# Antibody Fv replacements against a colicin D immunity protein domain-containing protein

The target was a colicin D immunity protein domain-containing protein from Pasteurellaceae: MTELLKLAIDFHNKKISVNEFQELYLDKWNGGTKGATQDEQNKEISIYYATECYNPNGIYLHNGEIDEVQLRKEIAEHLRELKLVD

The starting Fv, numbered sequentially along each chain, was: VH: EVQLVQSGAEVKKPGASVKVSCKASGYTFTDYMIYWVRQAPGQGLEWIGEIYINTGLTNFNEKFKSRATLTVDTSTSTAYLELSSLRSEDTAVYYCARNNRRFYWGQGTLVTVSS VL: DIQMTQSPSSLSASVGDRVTITCKASQNVRRLLAWFQQKPGKAPKGLIRSATTLLSGVPSRFSGSGSGTDFTLTISSLQPEDFATYYCQQRSIDSLTFGQGTKVEIK

Co-folded model of the target and the binder:
């Protein structure tokens, strides 16, 4: 299990806030994790792009932006497909 | 300071191959993917493909998938693009770039394909 | 493949003008869109990421807006150093596509 996926699991389990998660994930991602399977890397990339679309100011969401509820939904789906959460 | 320094200009005949290098410095090479873009004279930017350095996984523009090979040498922090079966329309400036929250580009490598 | 279409292909403007360049995607790209500036003989330079986020060191006269399929780059008061070609770029998991470019020329 990669460090980025561990971070996503912590976010899923509400151990860190969405704004902390966004900052940490976007700052750390971008090279592929050594030893990751192709499925793990594809999910890391999918989580990155979903997190990039999160707008912390939910009052001014534009078409194509997502709020925390949608971000959590997408990340949970990716983690479930990797069998890392229920 | 992040830098991507590319190999020098090349002149090739149709049917040949070319290999362009891109040496990275100023950051941890394995933490970021490298992508390649070309620009024919007077034309726009065209994505060729990308490589995730730690895993070696690649994605390609379908146009180049059969002719392009992306490799890396982590010991020298260098990425390579090889393009085979060259045609005159492959004449372009070839750029390597690093993504993430900032965009860093190599200086470009002119490849001229002429008979 | 996702097609990115810029408008206009070229424009002539004077220093101080407000310049607006549009980029349309053939599919929804959310906000995964960047803008680049390129001067002749130089590599592209990033201006905006994530549709609206101005990159460090980029003058505040540049701004981006839009999401989904319709995006705009605006230069509020054109300066002499802004005469260049501008490109939008979309990014999805397995696709990266540039618009065809917009050349901004001195009138």
């Amino acid at each position: 299990m990669t460090e980025l996926l561990k971070l996503a699991i912590d976010f899923h389990n509400k151990k860190i806030s969405v704004n902390e998660f966004q900052e940490l994930y976007l700052d750390k991602w971008n090279g592929g994790t050594k030893g990751a399977t192709q499925d793990e890397q594809n999910k890391e990339i999918s989580i990155y792009y979903a997190t990039e679309c999160y707008n912390p100011n939910g009052i001014y969401l534009h078409n194509g932006e997502i709020d925390e509820v949608q971000l959590r939904k997408e990340i949970a789906e990716h983690l479930r497909e990797l069998k890392l959460v229920d | 300071e992040v830098q991507l320094v590319q190999s020098g200009a090349e002149v090739k005949k149709p049917g040949a191959s070319v290999k362009v290098s891109c040496k990275a410095s100023g950051y941890t090479f394995t933490d970021y993917m490298i992508y390649w873009v070309r620009q024919a004279p007077g034309q726009g930017l065209e994505w060729i493909g990308e490589i995730y350095i730690n895993t070696g996984l690649t994605n390609f523009n379908e146009k180049f998938k059969s002719r392009a090979t992306l490799t890396v040498d982590t010991s020298t922090s260098t990425a390579y693009l090889e393009l085979s079966s060259l045609r005159s329309e492959d004449t372009a400036v070839y750029y390597c770039a690093r993504n993430n929250r900032r965009f860093y580009w190599g200086q470009g490598t002119l490849v001229t394909v002429s008979s | 493949d996702i097609q990115m279409t810029q408008s206009p292909s070229s424009l002539s403007a004077s220093v101080g003008d407000r310049v607006t360049i549009t980029c349309k995607a053939s599919q929804n790209v959310r906000r995964l869109l960047a803008w680049f500036q390129q001067k002749p003989g130089k590599a592209p330079k990033g201006l905006i990421r994530s549709a609206t986020t101005l990159l460090s060191g980029v003058p505040s006269r540049f701004s981006g807006s839009g999401s989904g399929t319709d995006f705009t780059l605006t230069i509020s008061s054109l300066q002499p150093e802004d005469f260049a070609t501008y490109y939008c770029q979309q990014r999805s998991i397995d696709s990266l596509t540039f618009g065809q470019g917009t050349k901004v020329e001195i009138k």

All structures and binding effects here were computed, and none was tested experimentally.

## VH Y52K/R101S

Given these replacements, the variant was expected to fall far short of the starting design. VH Y52 in CDR-H2 had rested against target W29, G31, Q41 and I45, and VH R101 in CDR-H3 against target L26. The variant could not be placed reliably. Losing the ring's broad surface may have hurt, but neither replacement was tested alone.

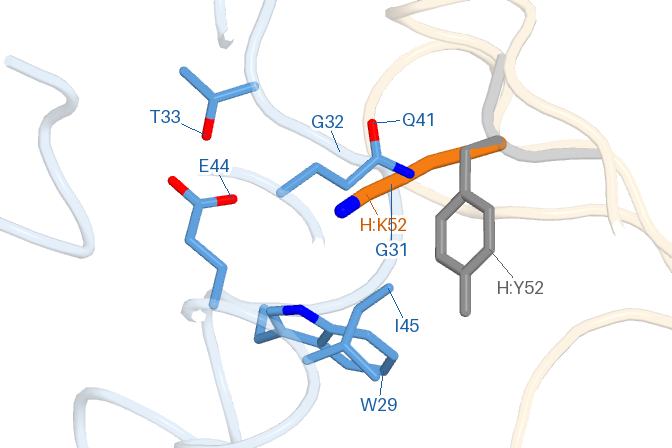
VH Y52K overlaid on the earlier pose near target W29, G31, Q41 and I45, with the old side chain gray, the new one orange and target residues blue. Here and below, any dashes link polar atoms that lie close in one sampled model; the description keeps to bonds found in a majority of the models.

## VH L57A/N100G

The predicted interaction lost strength against the current lead, still the starting design. VH L57 had touched target Q38 and Q41, while VH N100 only grazed target L26, W29, N30 and Y48. Both replacements trimmed side chains, possibly leaving gaps, though no dependable pose emerged to show this.

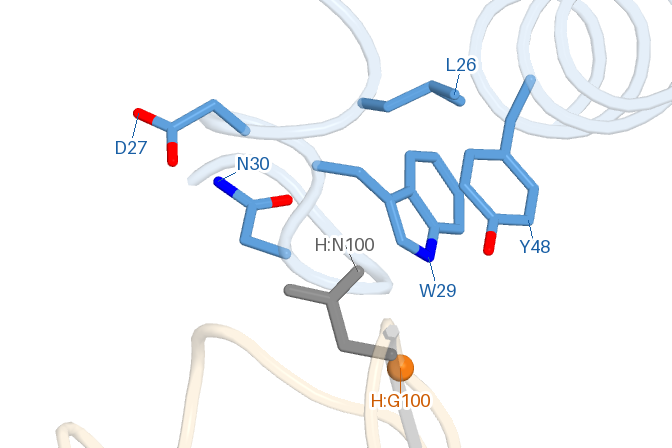
VH N100G near target L26, W29, N30 and Y48.

## VL L32W/R91H

This variant's modeled binding was much weaker than the current lead's. VL L32 in CDR-L1 had nestled against target Y49, E52 and C53, and VL R91 in CDR-L3 had hydrogen-bonded to target Y49. Tryptophan is bulkier than leucine and histidine lacks arginine's reach, but the new geometry was too uncertain to implicate either.

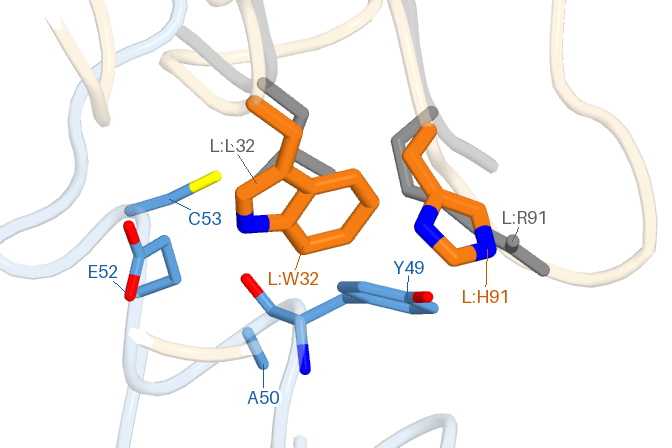
VL L32W/R91H overlaid on the earlier pose beside target Y49, E52 and C53.

## VL R31H/L32V

Predicted binding worsened sharply. VL R31 had made a salt bridge with target E65 and a hydrogen bond to the target Y54 backbone. Mostly neutral histidine would replace that charge poorly, and valine offers less reach than VL L32. These remained inferences, since the complex was unresolved.

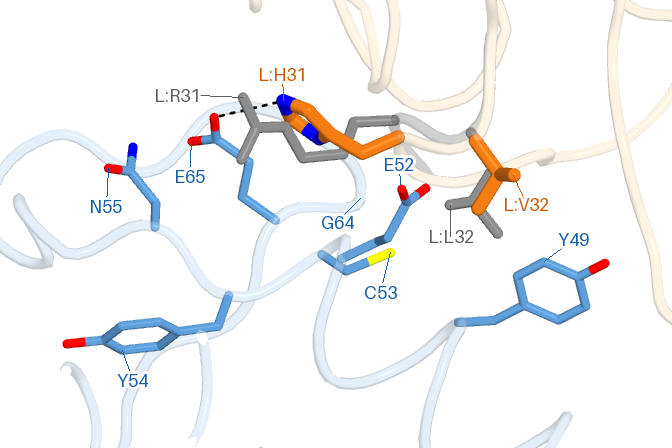
VL R31H/L32V near target Y49, C53, Y54 and E65.

## VH Y32Q and VL R30M

The computed call was a large loss. VH Y32 in CDR-H1 had leaned on target N30. VL R30 had lain along target C53 and G64 and paired with target E74, a salt bridge methionine cannot make. No trustworthy pose was available to apportion the loss.

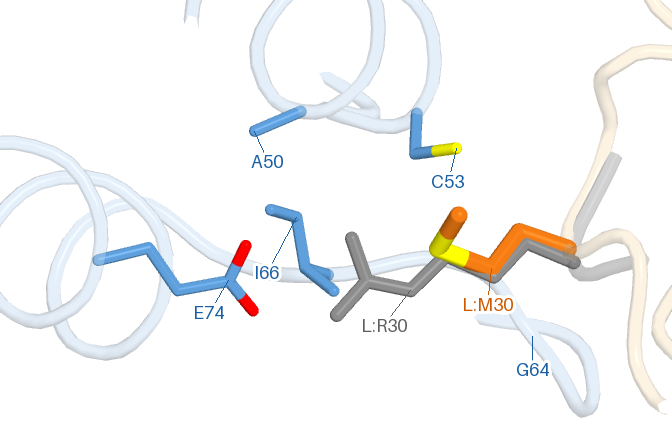
VL R30M overlaid on the earlier pose near target C53, G64 and E74.

## VH Y32P and VL L32Q

This variant was expected to fall short of the current lead. Proline removed the VH ring beside target N30 and restricted the backbone, while glutamine put a polar group where VL L32 had met target Y49, E52 and C53. Either could have mattered, as the binding mode was uncertain.

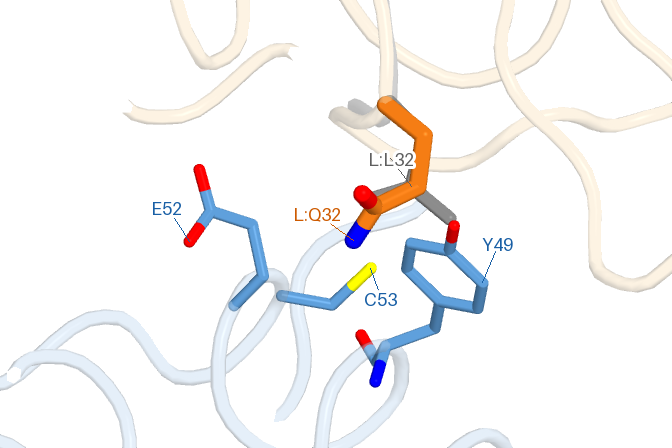
VL L32Q overlaid on the earlier pose beside target Y49, E52 and C53.

## VH Y32S/T55P

The modeled interaction gained strength, and this variant became the current lead. VH S32 still touched target N30, so that contact needed no ring. VH P55 gave up threonine's hydrogen bond to target Q41 but fitted against target T37, Q38 and Q41.

Nearby, VH D31 gained a hydrogen bond to the target K34 backbone and the VH N54 backbone bonded to target Q41, although VH Y52 left target Q41 and VH L57 left target Q38. Proline may have steadied CDR-H2, but the credit belonged to the pair.

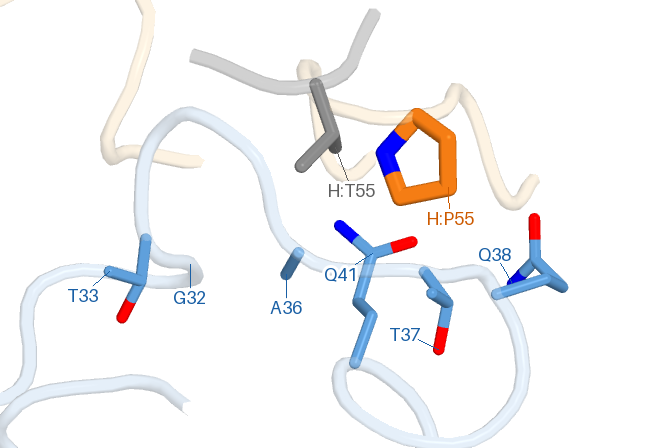
VH T55P beside target T37, Q38 and Q41.

## VL L32Y/I93V

Predicted binding was far weaker than the current lead's. VL L32 and VL I93 had both contacted target Y49, and the variant had no reliable placement. Larger, smaller and polar replacements of VL L32 had now all appeared in weaker variants. That suggested a close fit for leucine, though each came with a second change.

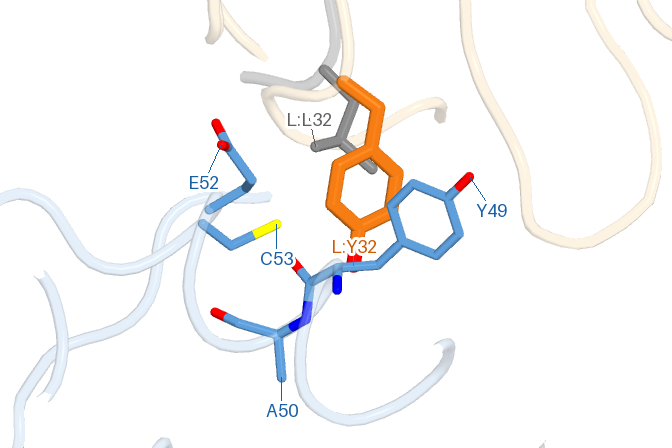
VL L32Y near target Y49, E52 and C53.

## VH N54W and VL I93R

Computed binding improved, and both replacements joined the current lead. VH W54 kept the backbone bond to target Q41, spread across the target T33–A36 loop and hydrogen-bonded to the target A36 backbone. VL R93 retained isoleucine's contact with target Y49, reached target I45 and hydrogen-bonded to target N42 and S46.

VH T30 also met target K34, while VH D31 lost a backbone bond to target G32. A broad ring plausibly suited the loop, and a long hydrogen-bond donor the partly polar helix, but their contributions were not separated.

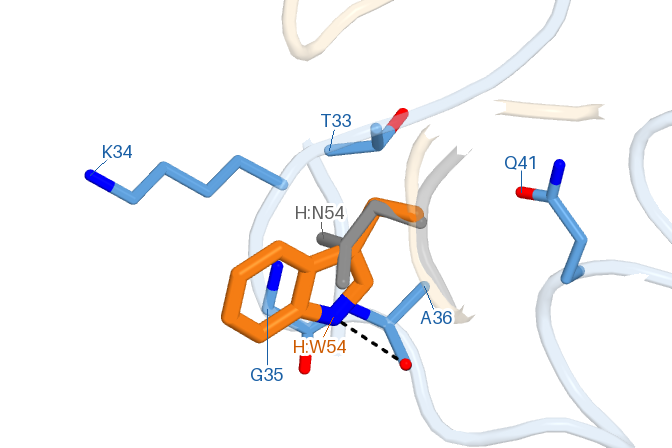
VH N54W beside target T33, K34, G35, A36 and Q41.

## VH R98Y and VL R49P

The predicted call was a loss. VH Y98 preserved arginine's hydrogen bond to target N30, and framework VL P49 lost only a glancing contact with target L26. The surroundings shifted more: VH N99 lost its bond to target Y49, VH R101 traded contact with target D27 for a salt bridge to target E52, and VL S50 stopped packing against target E52. VL R91 gained a bond to target Y48. These mixed changes did not clearly explain the result.

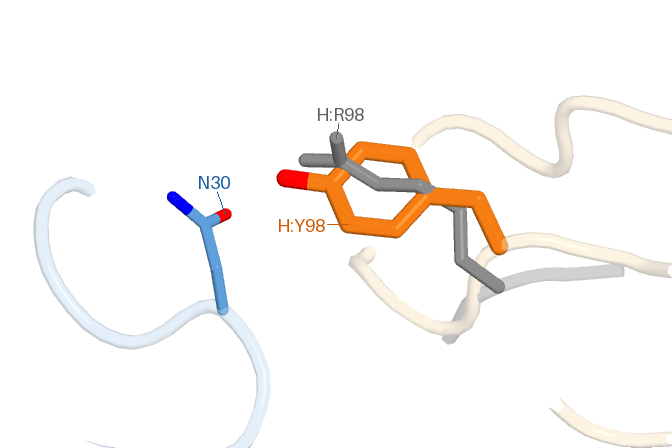
VH R98Y beside target N30.

## VH S32K/W54N

This variant was expected to fall well short of the current lead. The restored VH N54 only skimmed the target loop that tryptophan had covered. VH K32 made a backbone bond to target N30, but VH M33 lost its own, and VH T30 and D31 let go of target K34. Earlier leads had tolerated asparagine, so lysine may also have unsettled CDR-H1.

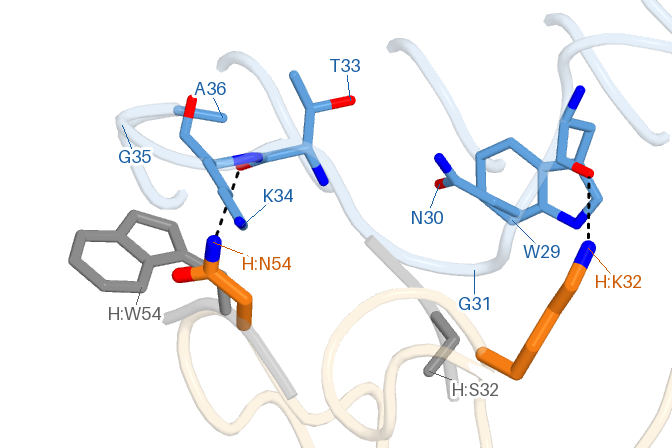
VH S32K/W54N near target N30, G31, T33 and K34.

## VH M33Y/W54I

The modeled interaction lost much of its strength. VH Y33 touched target W29 but lacked the backbone bond to target N30 and the contact with target G31 seen with methionine. VH I54 met only target Q41, abandoning the loop. VH T30, S32 and N99 lost contacts too, suggesting that the pair had disturbed how the heavy chain sat.

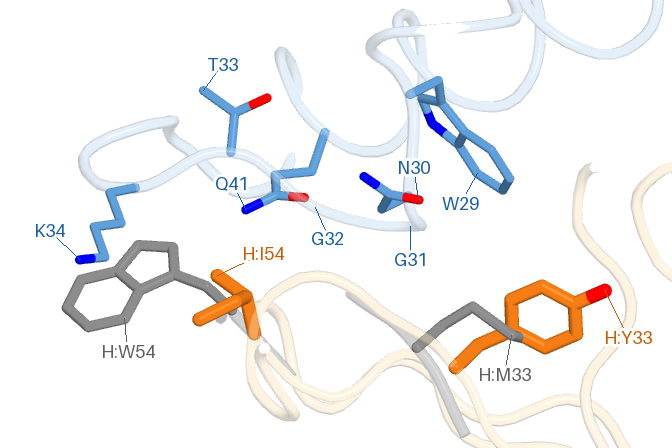
VH M33Y/W54I near target W29, N30, K34 and Q41.

## VH Y52P/P55G

Predicted binding was much weaker than the current lead's. VH P52 merely brushed target G31, where tyrosine had also covered target W29 and I45, and VH G55 lost proline's hold on target Q41. CDR-H1 contacts with target N30 and K34 also fell away. As with VH Y52K, removing the aromatic ring accompanied a large drop, again alongside another replacement.

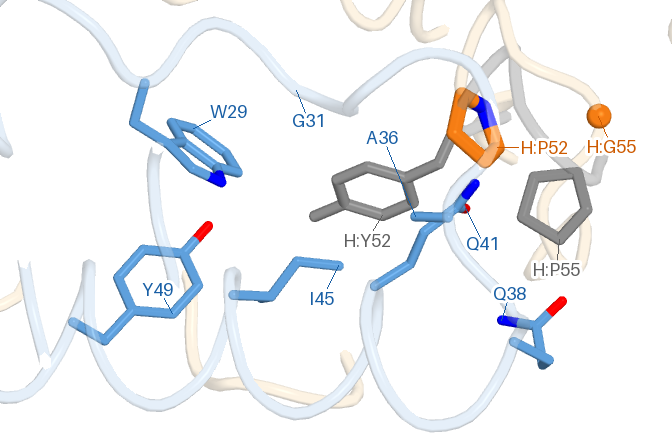
VH Y52P/P55G near target W29, G31, Q41 and I45.

## VH D31Q and VL S50H

Computed binding worsened substantially. VL H50 in CDR-L2 kept serine's hydrogen bond to target E52, but VH Q31 lost aspartate's bond to the target K34 backbone, and VH T30, S32 and M33 lost loop contacts. VH Y52 gained a bond to target Y49 and VL R49 a salt bridge to target E52, apparently without compensating. The pattern pointed toward CDR-H1 without proving it responsible.

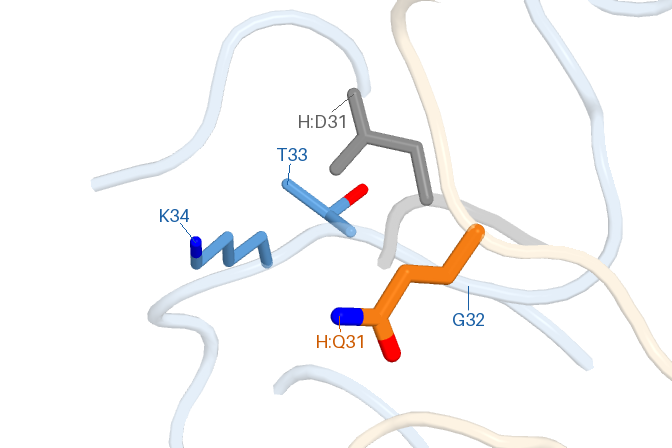
VH D31Q beside target G32, T33 and K34.

## VH G56R/L57N

The predicted call was a gain, and both replacements were kept. VH G56 had made no lasting contact, whereas VH R56 bonded to target Q38 through its backbone, so the contacts showed no role for its charge. VH N57 hydrogen-bonded to target Q41, where leucine had by then only grazed the helix.

VH Y52 regained target Q41, and VH P55 added contact with target A36 and a backbone bond to target Q41. VH W54 lost its contacts with target T33, G35 and A36. Better polar pairing along the helix may have outweighed that cost.

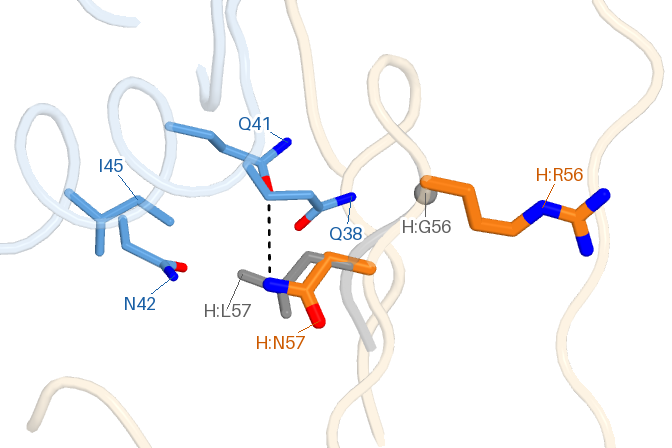
VH G56R/L57N near target Q38, Q41, N42 and I45.

## The final design

The best design combined VH Y32S/N54W/T55P/G56R/L57N with VL I93R. It had a confidently modeled interface and was predicted to bind far better than the start.

Its sequence was: VH: EVQLVQSGAEVKKPGASVKVSCKASGYTFTDSMIYWVRQAPGQGLEWIGEIYIWPRNTNFNEKFKSRATLTVDTSTSTAYLELSSLRSEDTAVYYCARNNRRFYWGQGTLVTVSS VL: DIQMTQSPSSLSASVGDRVTITCKASQNVRRLLAWFQQKPGKAPKGLIRSATTLLSGVPSRFSGSGSGTDFTLTISSLQPEDFATYYCQQRSRDSLTFGQGTKVEIK

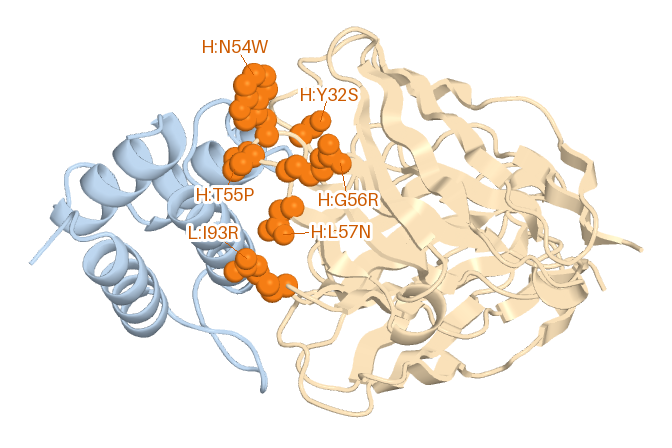
The final complex, with the target pale blue, the binder pale orange and side chains differing from the start as orange spheres.

## What this target wants from a binder

On VH, the predictions favored close backbone pairing with the target N30–K34 loop, using D31, a small S32 and M33. They favored aromatic VH Y52 over target W29 and I45, VH W54 against target K34, and VH P55, R56 and a polar N57 around target Q38 and Q41. In CDR-H3, VH R98, N99 and N100 supplied hydrogen bonds to target N30 and Y49, while VH R101 and R102 paired with target D27.

On VL, they favored positive R30 and R31 opposite target E74 and E65, a medium hydrophobic L32 against target Y49 and C53, and S50 bonding to target E52. Long donors suited the helical face, with VL R91 at target Y49 and VL R93 at target N42 and S46. Framework VL S67 and G68 held target N63.

The predictions disfavored removing the VH Y52 or W54 rings, replacing VL L32, neutralizing the CDR-L1 arginines and loosening CDR-H1 from the target loop. Every variant carried paired replacements, so these single-position preferences remained inferences.